# Side-chain edits in a minibinder against a flavin reductase like protein

The target is a bacterial flavin reductase like domain-containing protein.

Target sequence: MSSINVTDAASERKCDISAADFRHALGHFATGITVISTLDAQGKPYGATVSSFASLSLDPPLIQWSLTTTSYSYPIFSQATHFAVNILASDQEDVSRIFCKPLDRFSHVDSVEGIEGLPLVAGCLGWIECVREREVEAGDHTIFIGRVLRTRVAEKSPLLHWRGAYHPLEVGALS

Starting binder, the first template: GKFEEYLEYSEELLKNVLVYLKKWKKEPKSKSLKKQFEILYNFFRGILGKAYKLDGKNKRVQSMIKQLAEVTKQYKEVLKQ

Folding the sequences together gives this model.
Amino acid sequence: MSSINVTDAASERKCDISAADFRHALGHFATGITVISTLDAQGKPYGATVSSFASLSLDPPLIQWSLTTTSYSYPIFSQATHFAVNILASDQEDVSRIFCKPLDRFSHVDSVEGIEGLPLVAGCLGWIECVREREVEAGDHTIFIGRVLRTRVAEKSPLLHWRGAYHPLEVGALS
Amino acid sequence: GKFEEYLEYSEELLKNVLVYLKKWKKEPKSKSLKKQFEILYNFFRGILGKAYKLDGKNKRVQSMIKQLAEVTKQYKEVLKQ
């Protein structure tokens, strides 16, 4: 387990860390970019761009990701039984931006059907399909934990996010 | 433009509000379903309000205002259970 116990810090005293300083520090941790996808309560494809995706466990195979608990995405993912992690490739910056908008726009994105009817974003670097295992509230966010049912990867470079900007990974070391 | 975006977003939010209201009405004591409904309800009101400020006389905006009044009435009724 690589997590920090944020709850104890937040609950014990008034926070002295400025939000701006905290966000600035966090932005120095480069991440990949994922779209988490599911079916909404009407059975329609839904997705949201997140950078909070992380592995959690190998046995059982678990992953985690989080969103602000008051997000309009929360009711959609909280009712979902399954979701997919779509790991974005370097040529998918436009896809990332589409799924940041208030209306998730699967109609503007090529998709294929995964397990349980899950919408999968075409052209990704990888896909991790999950049953939703549990939710954990932590501060102003909710962590979603998924148990992994199927994985696939493609031979592509990742889309990266660092200090508020998208970056490709140059794969010039392939040999 | 902005108005068309707020209008479309409001219409999609209303569809979800109605679905979650129906789910919550079936289990009125569920804290989880209440929370899920209230998040969508508050977003709907906020975005509809933005559309209203830009063109409150638009007939689709006016239609949603009428539906919001009915949703609010039902919300209050479920809270009493």

Every structure and every effect on binding described here comes from computation, not experiment.

## I39W

With I39W in the binder, the predicted verdict on binding is much worse. In the template, Ile39 on helix 2 rests against target Thr70, Tyr74 and Pro75. The variant has no reliable pose, so its contacts are unknown, but the bulky indole probably overfills a space that suits isoleucine. Ile39 stays.

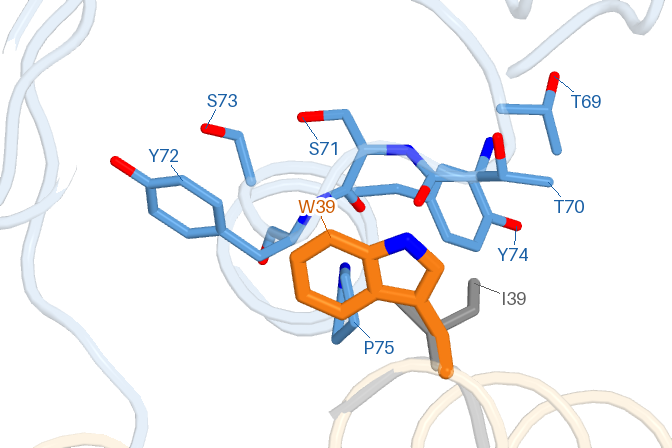
I39W laid onto the template's pose, with the old side chain gray, the new one orange and target residues Thr69 to Pro75 blue. The close-ups each come from a single predicted structure, whose polar contacts are dashed; a bond that most other predictions lack is treated as absent in the text.

## N16R

N16R versus the template gives a large predicted advantage to the template. Binder Asn16, on helix 1, hydrogen-bonds to target Gln42, whereas the arginine variant cannot be placed with confidence. A long, charged side chain may not fit where the short amide does, and the edit is dropped.

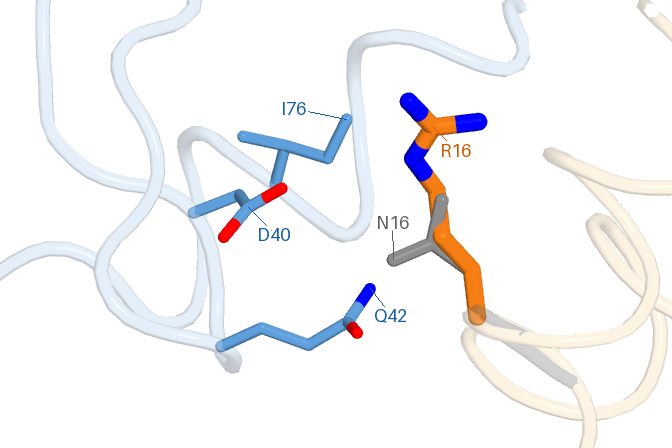
N16R laid onto the template's pose, beside target Asp40, Gln42 and Ile76.

## K15R

The K15R edit leaves predicted affinity about the same. Binder Lys15, on helix 1, only grazes target Gln42, while arginine puts its positive charge near that of target Lys44. Any repulsion seems to cost little, and the template keeps its lysine.

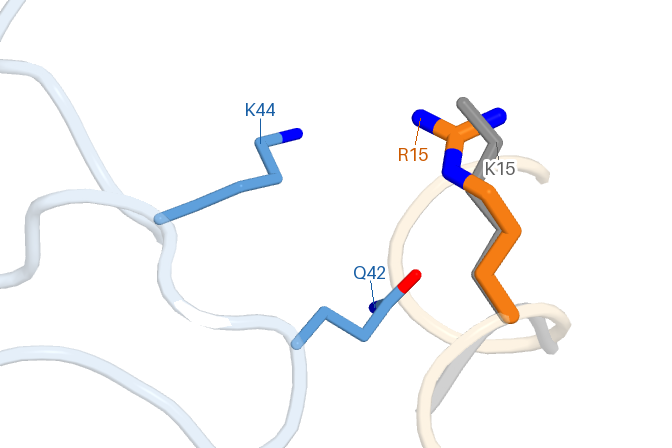
K15R with target Gln42 and Lys44.

## K15E

With K15E in the binder, modelled binding holds steady. The light touch on target Gln42 gives way to a salt bridge with target Lys44, while binder Tyr9 loses its packing against target Tyr72. The two changes may cancel, or the ion pair may be worth little in competition with water. The template is unchanged.

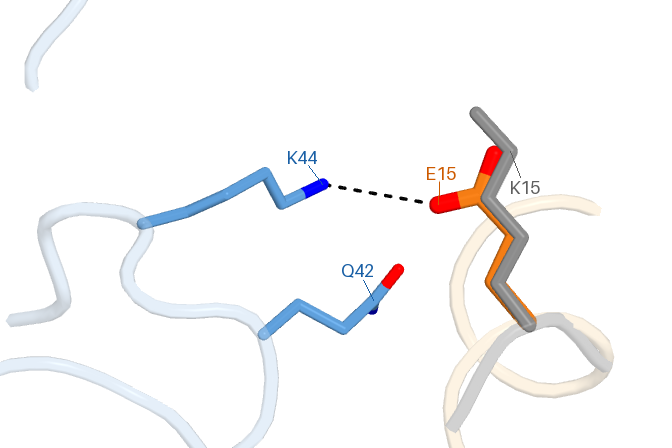
K15E with target Gln42 and Lys44.

## F43Q

Between F43Q and the template, predicted binding strongly favors the template. Binder Phe43, on helix 2, lies against Ser71 and Tyr72 in a target loop, and with glutamine no dependable pose emerges. A flexible polar amide is probably a poor substitute for the ring's broad nonpolar face, so Phe43 is retained.

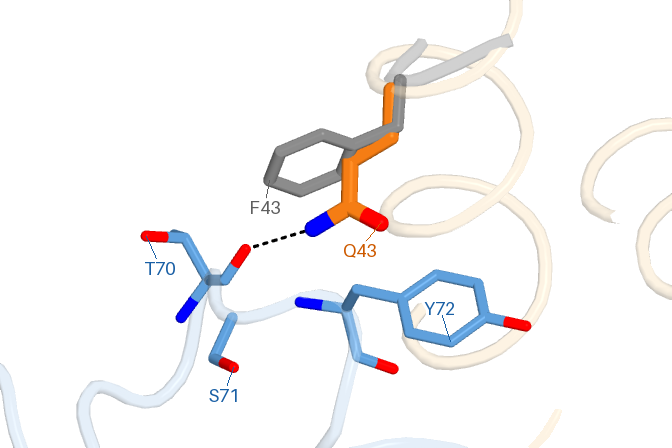
F43Q with target Thr70, Ser71 and Tyr72.

## L13M

The L13M edit greatly boosts predicted affinity for the target. Binder Leu13, on helix 1, has no consistent target contact, but methionine, which is longer and unbranched, reaches target Pro75.

The binder also shifts. Its Glu5 now meets target Pro102, its Glu12 hydrogen-bonds to target Gln42, and its Asn16 rests against target Asp40. In exchange, binder Tyr20 loses both its packing and its backbone hydrogen bond with target Pro75, and binder Lys35 loses a salt bridge to target Glu137. The gain may therefore owe as much to the new seating as to methionine's own contact. This variant becomes the template.

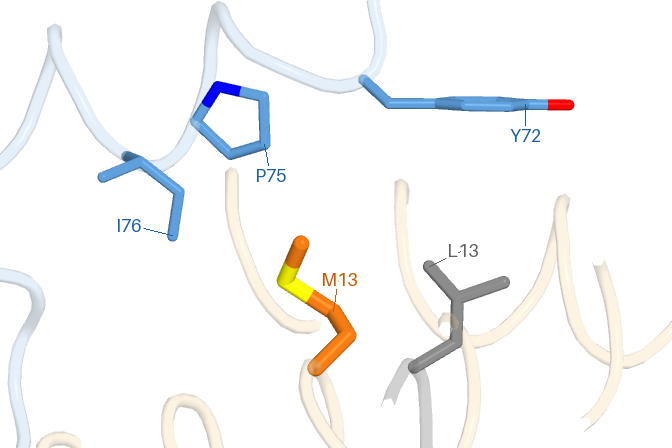
L13M with target Tyr72, Pro75 and Ile76.

## F43I

With F43I in the binder, computed binding worsens sharply. In the new template, Phe43 covers target Thr70, Tyr74 and Pro75, while the variant yields no trustworthy pose. Since polar glutamine and nonpolar isoleucine both fare badly, the ring's size and flat shape probably matter beyond simple hydrophobicity. Phe43 stays.

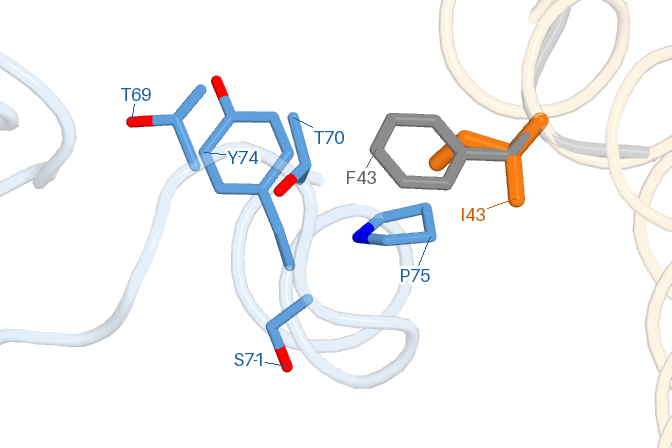
F43I laid onto the template's pose, beside target Thr69, Thr70, Ser71, Tyr74 and Pro75.

## N16R on the L13M template

N16R versus this template gives the template a wide lead in predicted binding. Binder Asn16 now nestles against target Asp40 and Ala41 and hydrogen-bonds to the latter's backbone. Arginine again leaves the pose uncertain and is set aside. A nearby acid apparently cannot make up for a poor fit.

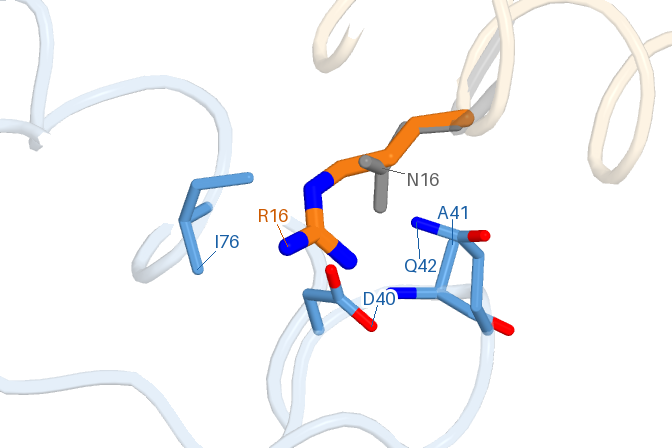
N16R laid onto the L13M template's pose, beside target Asp40, Ala41, Gln42 and Ile76.

## Q36I

The Q36I edit severely compromises predicted affinity. Binder Gln36, on helix 2, hydrogen-bonds to target Ser78 and leans against target Gln79. Isoleucine's side chain cannot form that bond and branches close to the backbone. Either feature could be responsible, though the variant gives no reliable pose to inspect. The edit is dropped.

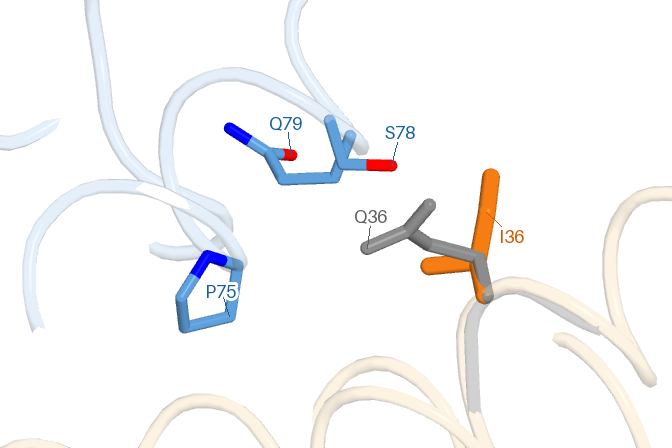
Q36I laid onto the template's pose, beside target Pro75, Ser78 and Gln79.

## Q36N

With Q36N in the binder, expected binding is roughly steady. The shorter amide trades glutamine's contacts with target Ser78 and Gln79 for packing against target Pro75, and the pose adjusts. Binder Met13 moves from target Pro75 to target Tyr72 and Leu103, and binder Asn16 gains a hydrogen bond to target Gln42. Binder Glu5 and Tyr9 lose their packing against target Pro102 and Tyr72, respectively.

Unlike isoleucine, asparagine seems to allow an alternative arrangement of similar quality. The template keeps Gln36.

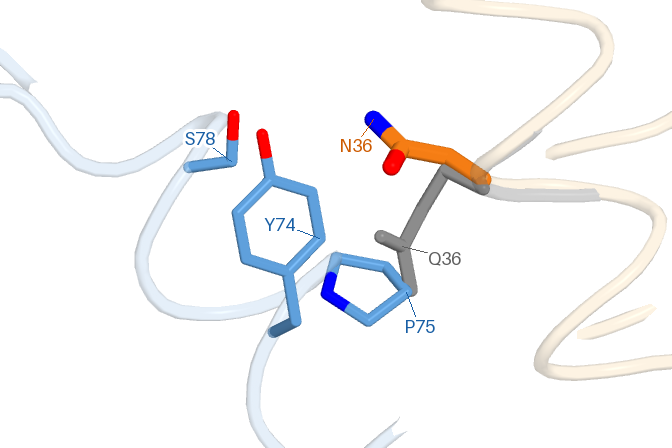
Q36N with the old binder laid onto the new pose, beside target Tyr74, Pro75 and Ser78.

## K15H

Set against K15H, the template has a large advantage in predicted binding. Both lysine and histidine at binder position 15 lie against target Gln42. Elsewhere, binder Phe43 gains contact with target Ser71, and binder Tyr20 loses its hydrogen bond to target Gln79. These modest changes do not readily explain so large a loss, especially as the starting template tolerates arginine and glutamate here. Lys15 stays.

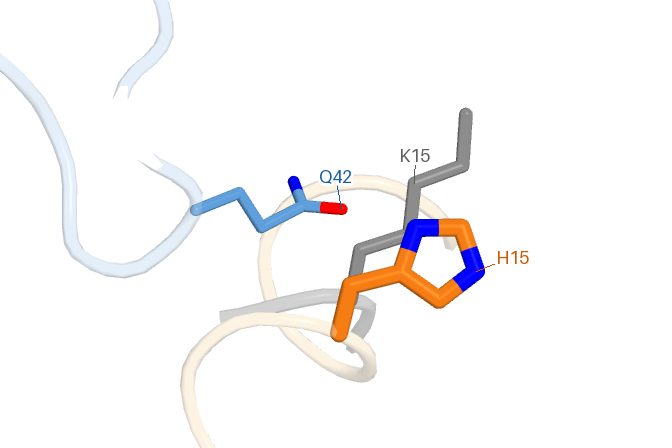
K15H with target Gln42.

## N16F

The N16F edit greatly weakens modelled affinity. Phenylalanine still touches target Asp40 and reaches target Ile76, but gives up asparagine's packing and backbone hydrogen bond with target Ala41.

The binder moves, restoring the contacts of its Tyr20 with target Pro75 and its Lys35 with target Glu137, and drawing its Glu12 away from target Asp40. However, binder Glu5 and Tyr9 no longer pack against target Pro102 and Tyr72. Together with the arginine variants, this suggests that position 16 needs a small polar side chain. Asn16 is retained.

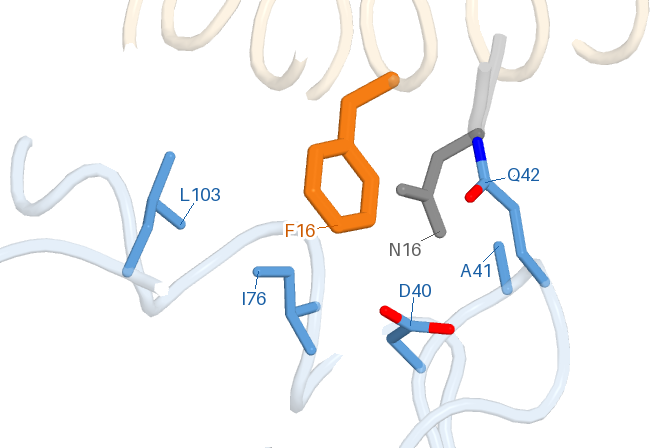
N16F with target Asp40, Ala41, Gln42, Ile76 and Leu103.

## I47V

With I47V in the binder, predicted binding improves. This helix 2 position sits against target Tyr72 before and after the edit, so the contacts do not explain the gain. Valine is one carbon smaller and may simply fit beside the ring more comfortably. The edit joins L13M in the template.

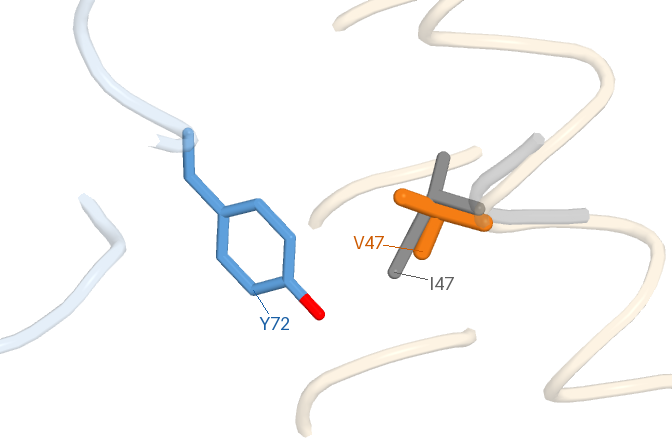
I47V with target Tyr72.

## E12W

E12W versus the template gives the predicted advantage to the variant. Binder Glu12, on helix 1, forms a salt bridge with target Lys44 and a hydrogen bond with target Gln42, but also sits near the negative charge of target Asp40. Tryptophan instead hydrogen-bonds to that aspartate and spreads across target Tyr46, Ile76 and Leu103.

Meanwhile, binder Asn16 loses a hydrogen bond to target Asp40, and binder Lys15 comes near the like charge of target Lys44. The added packing and the removal of one of two adjacent acids probably outweigh these costs. The template is now L13M+I47V+E12W.

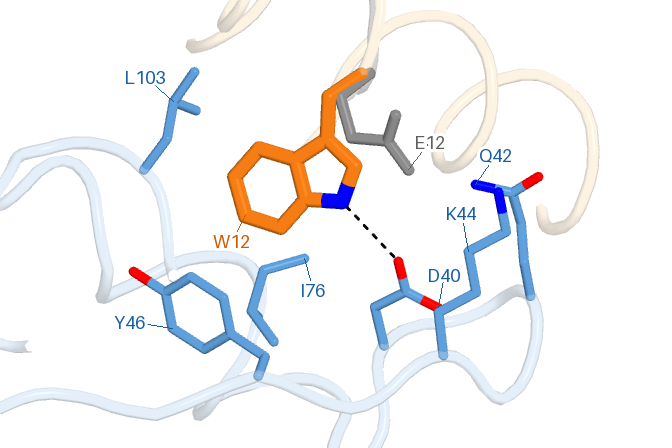
E12W with target Asp40, Gln42, Lys44, Tyr46, Ile76 and Leu103.

## Y9A

The Y9A edit badly compromises predicted affinity. Binder Tyr9, on helix 1, rests against target Tyr72 and hydrogen-bonds to its backbone, whereas alanine merely brushes target Leu103.

As the pose shifts, binder Met13 leaves target Pro75 and Ile76 for target Tyr72, and binder Asn16 loses its packing against target Asp40, although binder Tyr20 regains its contacts with target Pro75. Tyr9 appears to hold helix 1 in position, and it is kept.

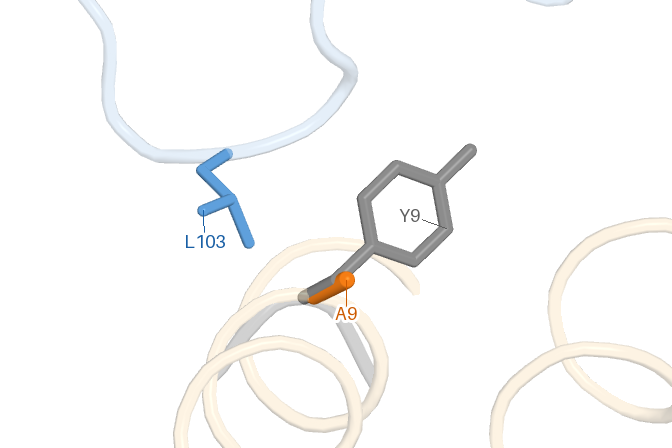
Y9A with the old binder laid onto the new pose, beside target Leu103.

## E12W+L13M+I47V

The best design of the series is E12W+L13M+I47V. It is predicted to bind far better than the starting binder, and its interface is modelled with confidence.

Final sequence: GKFEEYLEYSEWMLKNVLVYLKKWKKEPKSKSLKKQFEILYNFFRGVLGKAYKLDGKNKRVQSMIKQLAEVTKQYKEVLKQ

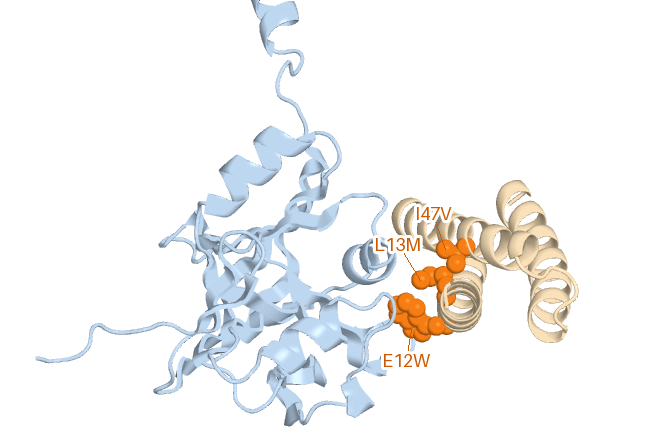
The whole final complex, with the target pale blue, the binder pale orange and the E12W+L13M+I47V side chains as orange spheres.

## What this target wants from a binder

The predictions favor nonpolar packing from two binder helices around target Tyr72, Tyr74, Pro75 and Ile76. On binder helix 1, they favor large aromatics that also form hydrogen bonds: Tyr9 for target Tyr72, and Trp12 for target Asp40, Tyr46, Ile76 and Leu103. Beside these, a flexible Met13 reaches target Pro75 and Ile76, and a compact Asn16 bonds to the backbone of target Ala41.

On binder helix 2, they favor an amide at position 36, the medium-sized aliphatic Ile39 and the aromatic Phe43 over target Tyr74 and Pro75, and the small Val47 beside target Tyr72.

The predictions argue against alanine at binder position 9, histidine at 15, bulky residues at 16, isoleucine at 36, tryptophan at 39 and loss of the ring at 43. A new salt bridge from position 15 brings no computed benefit, while trading the one at position 12 for a well-fitted aromatic does, which suggests that fit matters more than charge pairing on this part of the target.